# Side-chain swaps in a nanobody against a DUF2500 family protein

Our target was a DUF2500 family protein from Lachnospiraceae.

Target sequence: MTICYIYVSFIISKIKKKEGKIMKLTMNANYLNRESKPGIKDPNKINYTVLFMQGTDTVTLYTTEQVFNNLEIVPPMTECKVSLDYNSQYRSLRLMDVQPIKK

Starting nanobody, numbered sequentially along the chain: QVQLVESGGGLVQAGGSLRLSCAASGSIDSIYFMGWYRQAPGKQRDFLAVISYDGNTEYADSVKGRFTISRDNAKNTAYLQMNSLKVEDTAVYYCAALAYSGSWIAYWGQGTQVTVSS

Backbone model:
Amino acid sequence: MTICYIYVSFIISKIKKKEGKIMKLTMNANYLNRESKPGIKDPNKINYTVLFMQGTDTVTLYTTEQVFNNLEIVPPMTECKVSLDYNSQYRSLRLMDVQPIKK
Amino acid sequence: QVQLVESGGGLVQAGGSLRLSCAASGSIDSIYFMGWYRQAPGKQRDFLAVISYDGNTEYADSVKGRFTISRDNAKNTAYLQMNSLKVEDTAVYYCAALAYSGSWIAYWGQGTQVTVSS
Repeated sequence: MTICYIYVSFIISKIKKKEGKIMKLTMNANYLNRESKPGIKDPNKINYTVLFMQGTDTVTLYTTEQVFNNLEIVPPMTECKVSLDYNSQYRSLRLMDVQPIKK
Repeated sequence: QVQLVESGGGLVQAGGSLRLSCAASGSIDSIYFMGWYRQAPGKQRDFLAVISYDGNTEYADSVKGRFTISRDNAKNTAYLQMNSLKVEDTAVYYCAALAYSGSWIAYWGQGTQVTVSS
């Protein structure tokens, strides 16, 4: 049992080696549009992006396939609570969740 | 786990009407959107109508005035009333819902066939 725990701990620590520090952020914004495109460096990897609006400002965010698919049924201009991960190592934002706002 | 089950499809003469139902079941805390889509052979899936929890609706231009979406929040069920059906309305009709059960996830039904004969 001791050797199993040490081996599993070693594998887990290798998996976590490149995670970086993640800050969780939220904003309210109106959903506008979504796109999927093959990656430039790896065409087999699909990049998913979503466009949001706050007032007259817009932002395009990379996201996951699950969030992208969830947005298929969401009409444009739906007000959403938008959950973001900020990765401080890469200085990047990623859209992690979209919740339509009940009025 | 949320499941959507469509019913009410079938064969109908051009000019006729059908009413589709979509019942959501399972571990559901809430359903924000329920919607209807269709897919004819060899074509992409088309949006038809969507209804929010508070009754606001949107329709595709191609069905506006002929199709009416409604929902019964107590039964977690959406309906699509289809009037003045045309041969071009022949397709598999899919229900979809954006539902909360630990997270917001879009769920899709298996589809129901609607065939409009001349």

Every structure and every effect on binding you will meet here was computed, and none was measured.

## S30E

For the S30E mutant, predicted affinity rose relative to the starting design. In the binder's CDR1, S30 had only grazed the target's K102. Glutamate packed against that lysine and formed a salt bridge, so extra reach and a complementary charge probably explained the gain. This mutant became the running best.

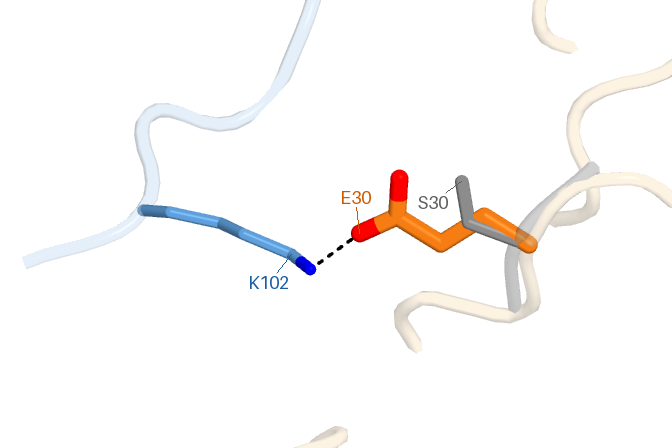
S30E beside the target's K102, with the old side chain gray, the new one orange and target residues blue. Dashes in these pictures mark polar contacts in a single prediction; the text counts only contacts that most of the models share.

## F33Y

The modelled grip of the F33Y mutant on the target loosened. F33, also in CDR1, had rested on the target's V74, P75, T78 and P100. Tyrosine kept those contacts, reached I73 and hydrogen-bonded to T78, while the binder's L98 lost I73. Perhaps burying a hydroxyl on this largely nonpolar patch cost more than the bond repaid. F33 stayed.

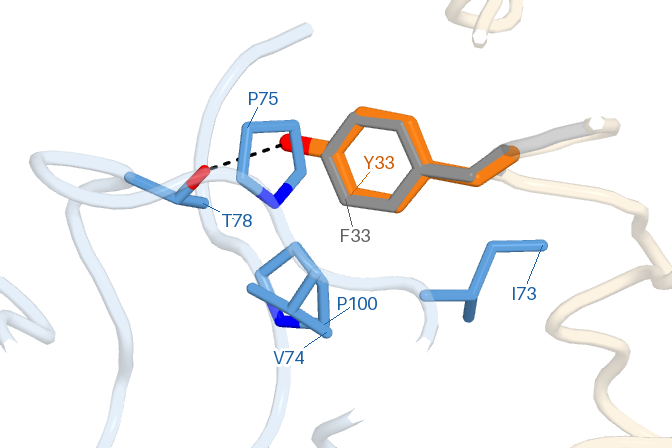
F33Y with the target's I73, V74, P75, T78 and P100.

## V50M

V50M seemed to diminish predicted affinity. The CDR2 valine had sat just at the edge of the target's I73 and P75, and methionine packed against P75. Why would closer contact hurt? The contacts did not say, although confining a flexible side chain can carry a cost. Valine was kept.

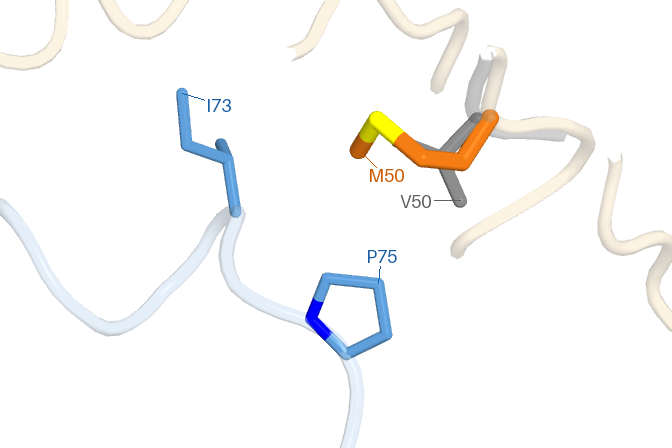
V50M near the target's I73 and P75.

## Y32K and F33D

With Y32K and F33D together, computed binding went sharply down. In CDR1, Y32 had lain against the target's P100, I101 and K102 and hydrogen-bonded to the I101 backbone, while F33 covered the neighboring nonpolar patch. The mutant could not be placed reliably. Charges presumably made poor substitutes for those rings, but the damage could not be divided between the swaps. Both were dropped.

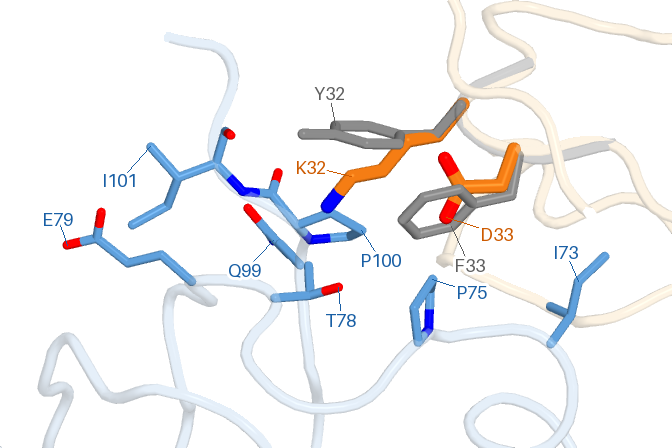
Y32K and F33D laid onto the earlier pose, with target residues including I73, P75, P100 and I101.

## A106V

The A106V mutant, built from the running best, was predicted to be much the weaker binder. A106 in CDR3 had nestled against the target's N70 and hydrogen-bonded to it through its own backbone. Valine yielded no trustworthy complex. It branches right beside the backbone, which may have disturbed that close approach. Alanine remained.

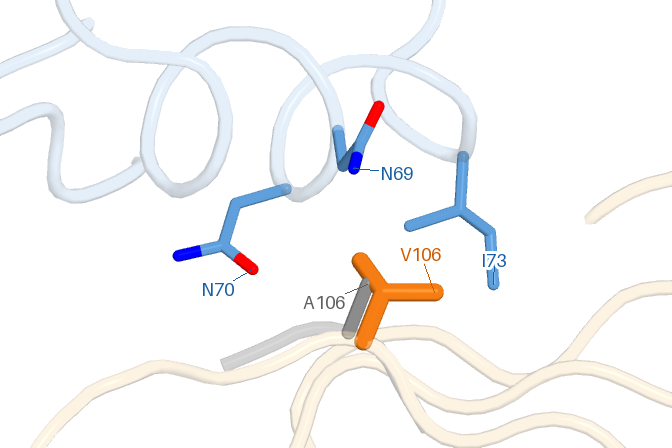
A106V with the target's N69, N70 and I73.

## E58T

After E58T, the binder showed a predicted gain in affinity over the running best. E58 in CDR2 had leaned on the target's P75, whereas threonine made no lasting contact, and the binder's L98 lost I73. So the contacts offered no clear explanation, though removing a charge from beside a nonpolar proline may have helped. E58T joined S30E in the running best.

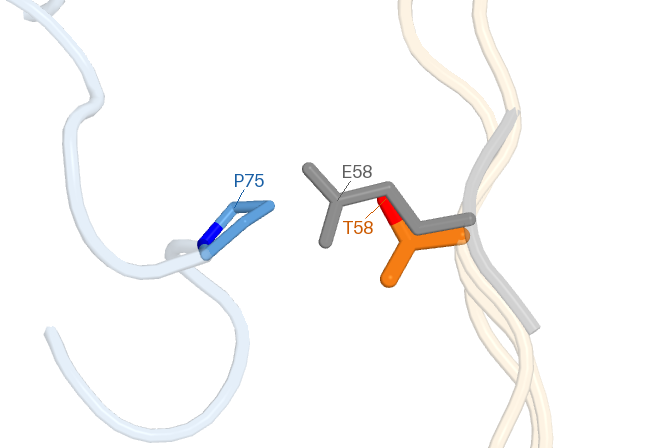
E58T near the target's P75.

## Y32Q and A106T

For the mutant combining Y32Q and A106T, computed affinity stayed about level with the running best. But the nanobody sat differently. Y32 had met the target's P100 to K102, and A106 its N70. Now Q32 packed against the target's G55 and T106 against its M77, each hydrogen-bonding to its partner's backbone. This tie therefore told us little about what the original site tolerated, and neither swap was kept.

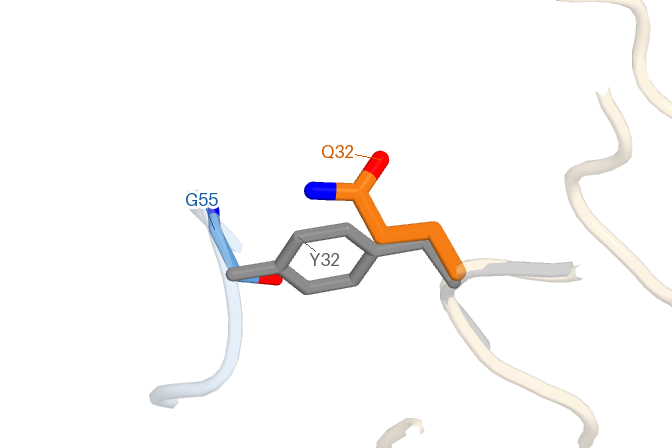
Y32Q beside the target's G55, with the old binder laid onto the new pose.

## S103T

The predicted grip of the S103T mutant neither tightened nor loosened appreciably. This CDR3 serine had no persistent partner, and threonine merely brushed the target's D97. An extra methyl group at the rim apparently mattered little, and serine stayed.

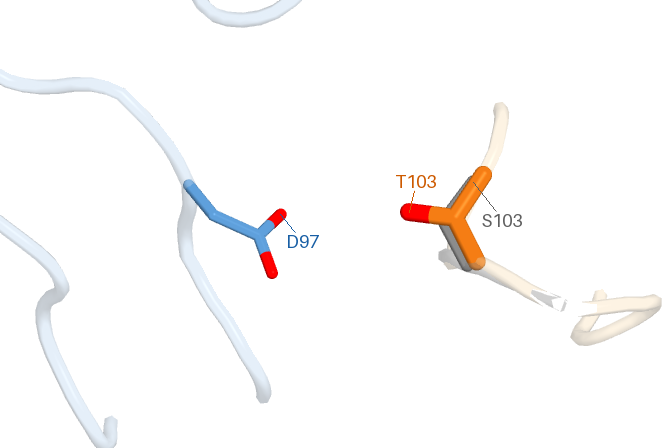
S103T near the target's D97.

## Y53F

Y53F appeared to reduce modelled affinity. The CDR2 tyrosine had packed against the target's K102 and hydrogen-bonded to the backbone of K103. Phenylalanine preserved the packing but lost the bond. Since these side chains differ only by a hydroxyl, that group was probably useful here. Y53 was retained.

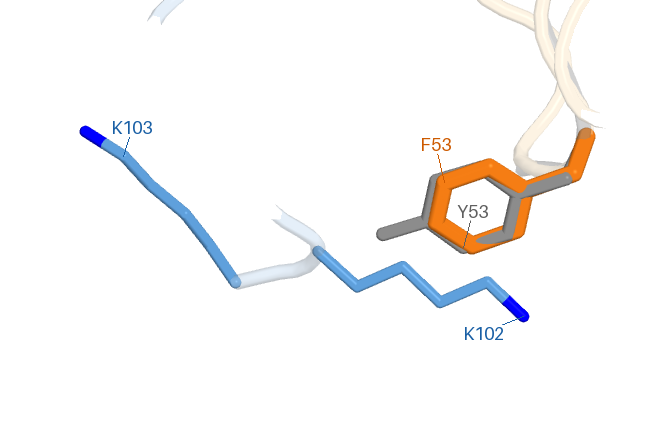
Y53F with the target's K102 and K103.

## L98P

With L98P, predicted binding went down steeply. L98 in CDR3 had touched the target's P100, but proline met the target's L51 in a different pose. Proline restricts the backbone and lacks an amide hydrogen, so it may have reshaped the loop. The swap was discarded.

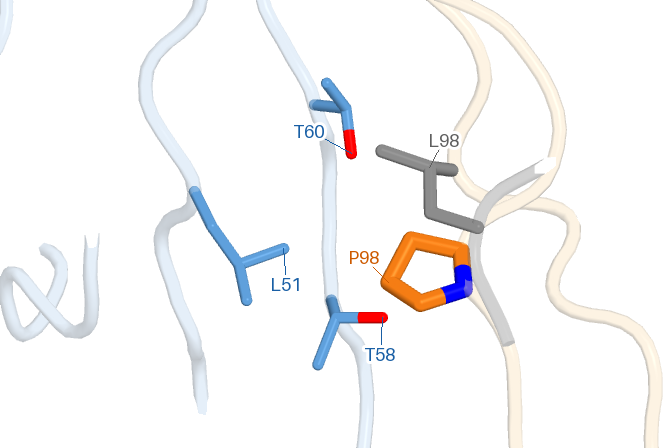
L98P with the target's L51, T58 and T60, the old binder laid onto the new pose.

## I105T and A106L

The mutant carrying I105T and A106L was computed to bind more strongly than the running best. At CDR3 position 105, both side chains only skimmed the target's Q66 and N70. L106 preserved the backbone hydrogen bond to N70 and packed against the target's I73. The binder's V50 and L98 also gained I73, and L98 gained N70, while its F33 lost T78.

Fuller coverage of I73 may have helped, and leucine branches farther from the backbone than the valine tried earlier. Still, this comparison could not credit either swap alone. Both entered the running best.

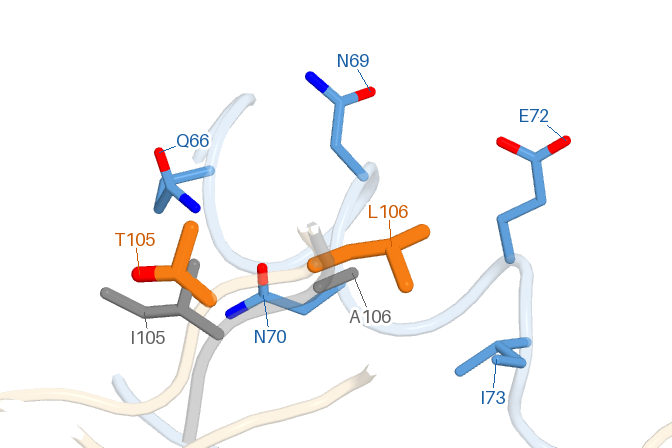
I105T and A106L with the target's Q66, N69, N70, E72 and I73.

## F33H and L98Y

After F33H and L98Y, the binder showed a large loss in predicted affinity. F33 had covered the target's I73, V74, P75 and P100, and L98 its N70, I73 and P100. No dependable pose emerged. Histidine may have been too polar, tyrosine too bulky, or both, and the pair was dropped.

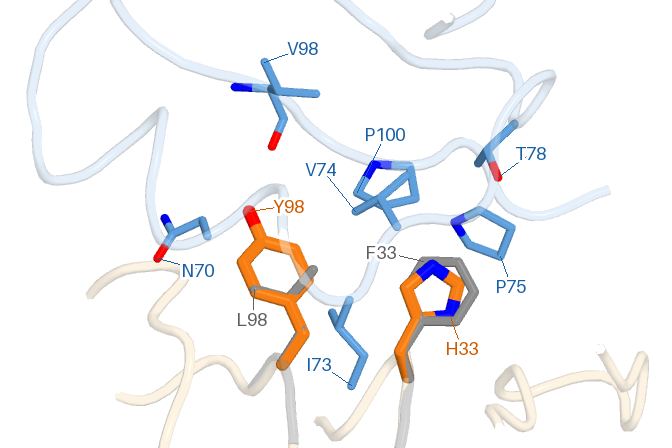
F33H and L98Y laid onto the earlier pose, with target residues including N70, I73, V74, P75 and P100.

## L98G

For the L98G mutant, predicted affinity rose above the running best. Glycine gave up leucine's packing on the target's N70, I73 and P100, retaining only a faint touch on I73. But look at the rest of CDR3. The binder's Y100 now hydrogen-bonded to the target's D97 and packed against Q99, while its W104 left Q99 and gained a hydrogen bond to the N70 backbone.

Glycine plausibly gave the loop room and freedom to settle, which would also fit the setback with rigid proline. This became the running best.

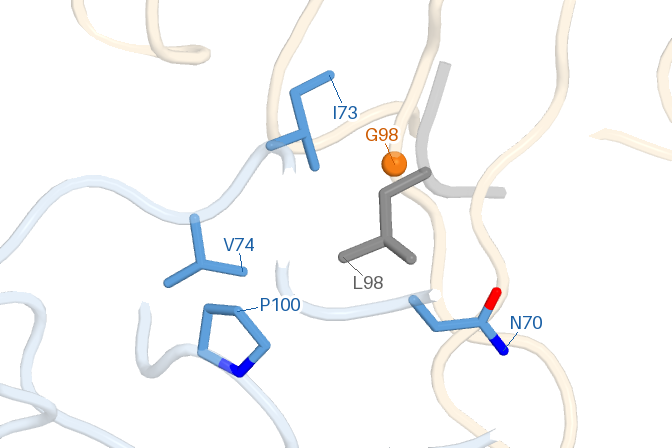
L98G with the target's N70, I73, V74 and P100.

## Y32K

With Y32K alone, the modelled grip on the target loosened greatly. The tyrosine had rested on the target's P100 and K102. Lysine found no stable partner, and the pose changed. Losing the ring and bringing a positive charge toward K102 could both have contributed. Y32 stayed.

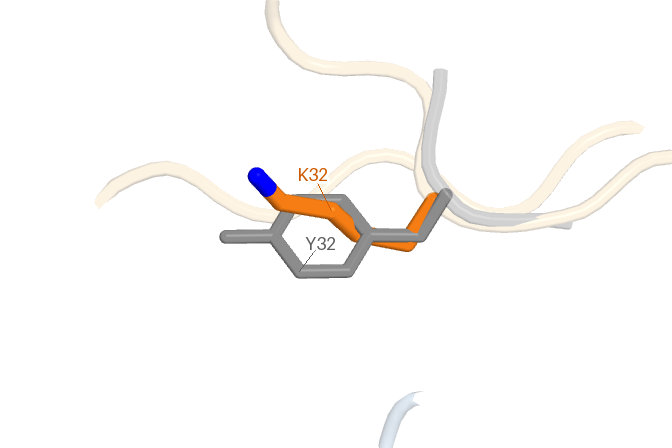
Y32K, with the old binder laid onto the new pose and no target residue close enough to draw.

## L106A

L106A seemed to leave predicted affinity intact. Alanine kept the packing and backbone hydrogen bond with the target's N70 but lost I73. Possibly in compensation, the binder's framework Y37 picked up I73 and hydrogen-bonded to the target's E72 backbone, while its V50 gained P75. Leucine thus looked dispensable, at least with G98 present, though the running best retained it.

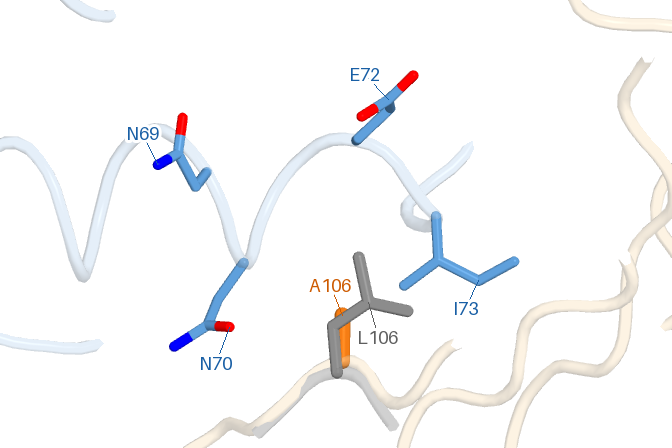
L106A with the target's N69, N70, E72 and I73.

## S103Q and W104V

With S103Q and W104V, computed binding fell a long way. In CDR3, S103 had hardly reached the target's D97. W104, however, had packed against the target's N70, V74, V98 and P100 and hydrogen-bonded with N70 and D97. The mutant had no reliable pose. Losing tryptophan was the likelier cause, but neither swap was tested alone, and both were discarded.

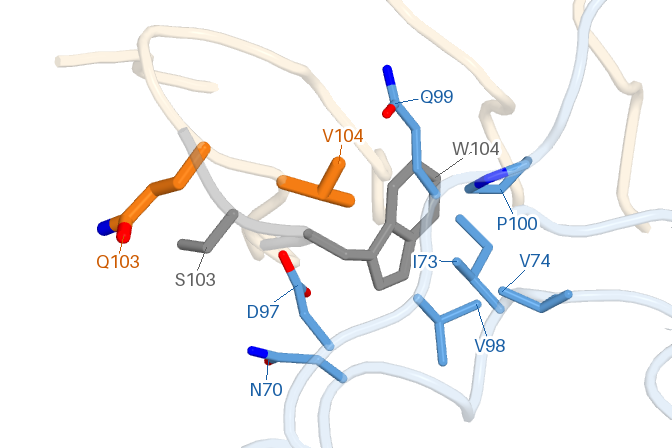
S103Q and W104V laid onto the earlier pose, with target residues including N70, V74, D97, V98 and P100.

## What the target wanted

The overall best carried S30E, E58T, L98G, I105T and A106L. It had a confidently modelled interface and was predicted to bind far better than the starting nanobody.

Final sequence: QVQLVESGGGLVQAGGSLRLSCAASGSIDEIYFMGWYRQAPGKQRDFLAVISYDGNTTYADSVKGRFTISRDNAKNTAYLQMNSLKVEDTAVYYCAAGAYSGSWTLYWGQGTQVTVSS

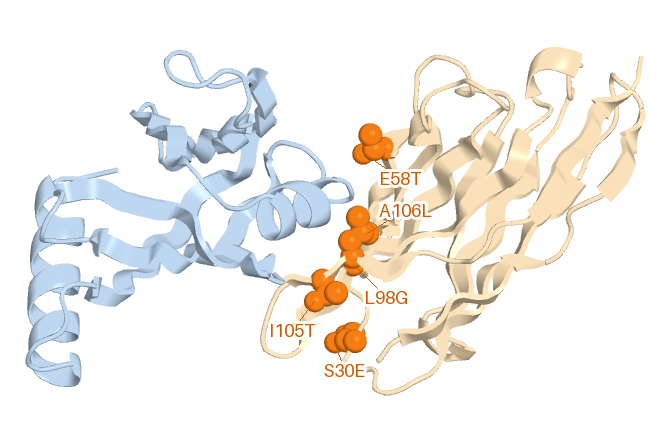
The final complex, target pale blue and binder pale orange, with side chains that differ from the start as orange spheres.

So what did the predictions favor? Around the target's K102, they favored an acid at binder position 30 and tyrosines at 32 and 53, although the final model showed Y53 only packing. The nonpolar surface of I73, V74, P75 and P100 suited the binder's F33 and W104, with a compact V50 alongside. Threonine was preferred over glutamate at binder position 58.

In CDR3, glycine at 98 appeared to let the binder's Y100 and W104 engage more fully, and either alanine or leucine at 106 preserved the backbone bond to the target's N70. The framework's R45 paired with the target's E72, flanked by the binder's Y37 and W108, though these positions were never varied.

The predictions argued against lysine at binder position 32, added polarity at 33, methionine at 50, proline at 98 and valine at 106. They also cautioned against chasing contacts for their own sake, since here a better-fitting loop seemed to be worth more than an extra side chain touching the target.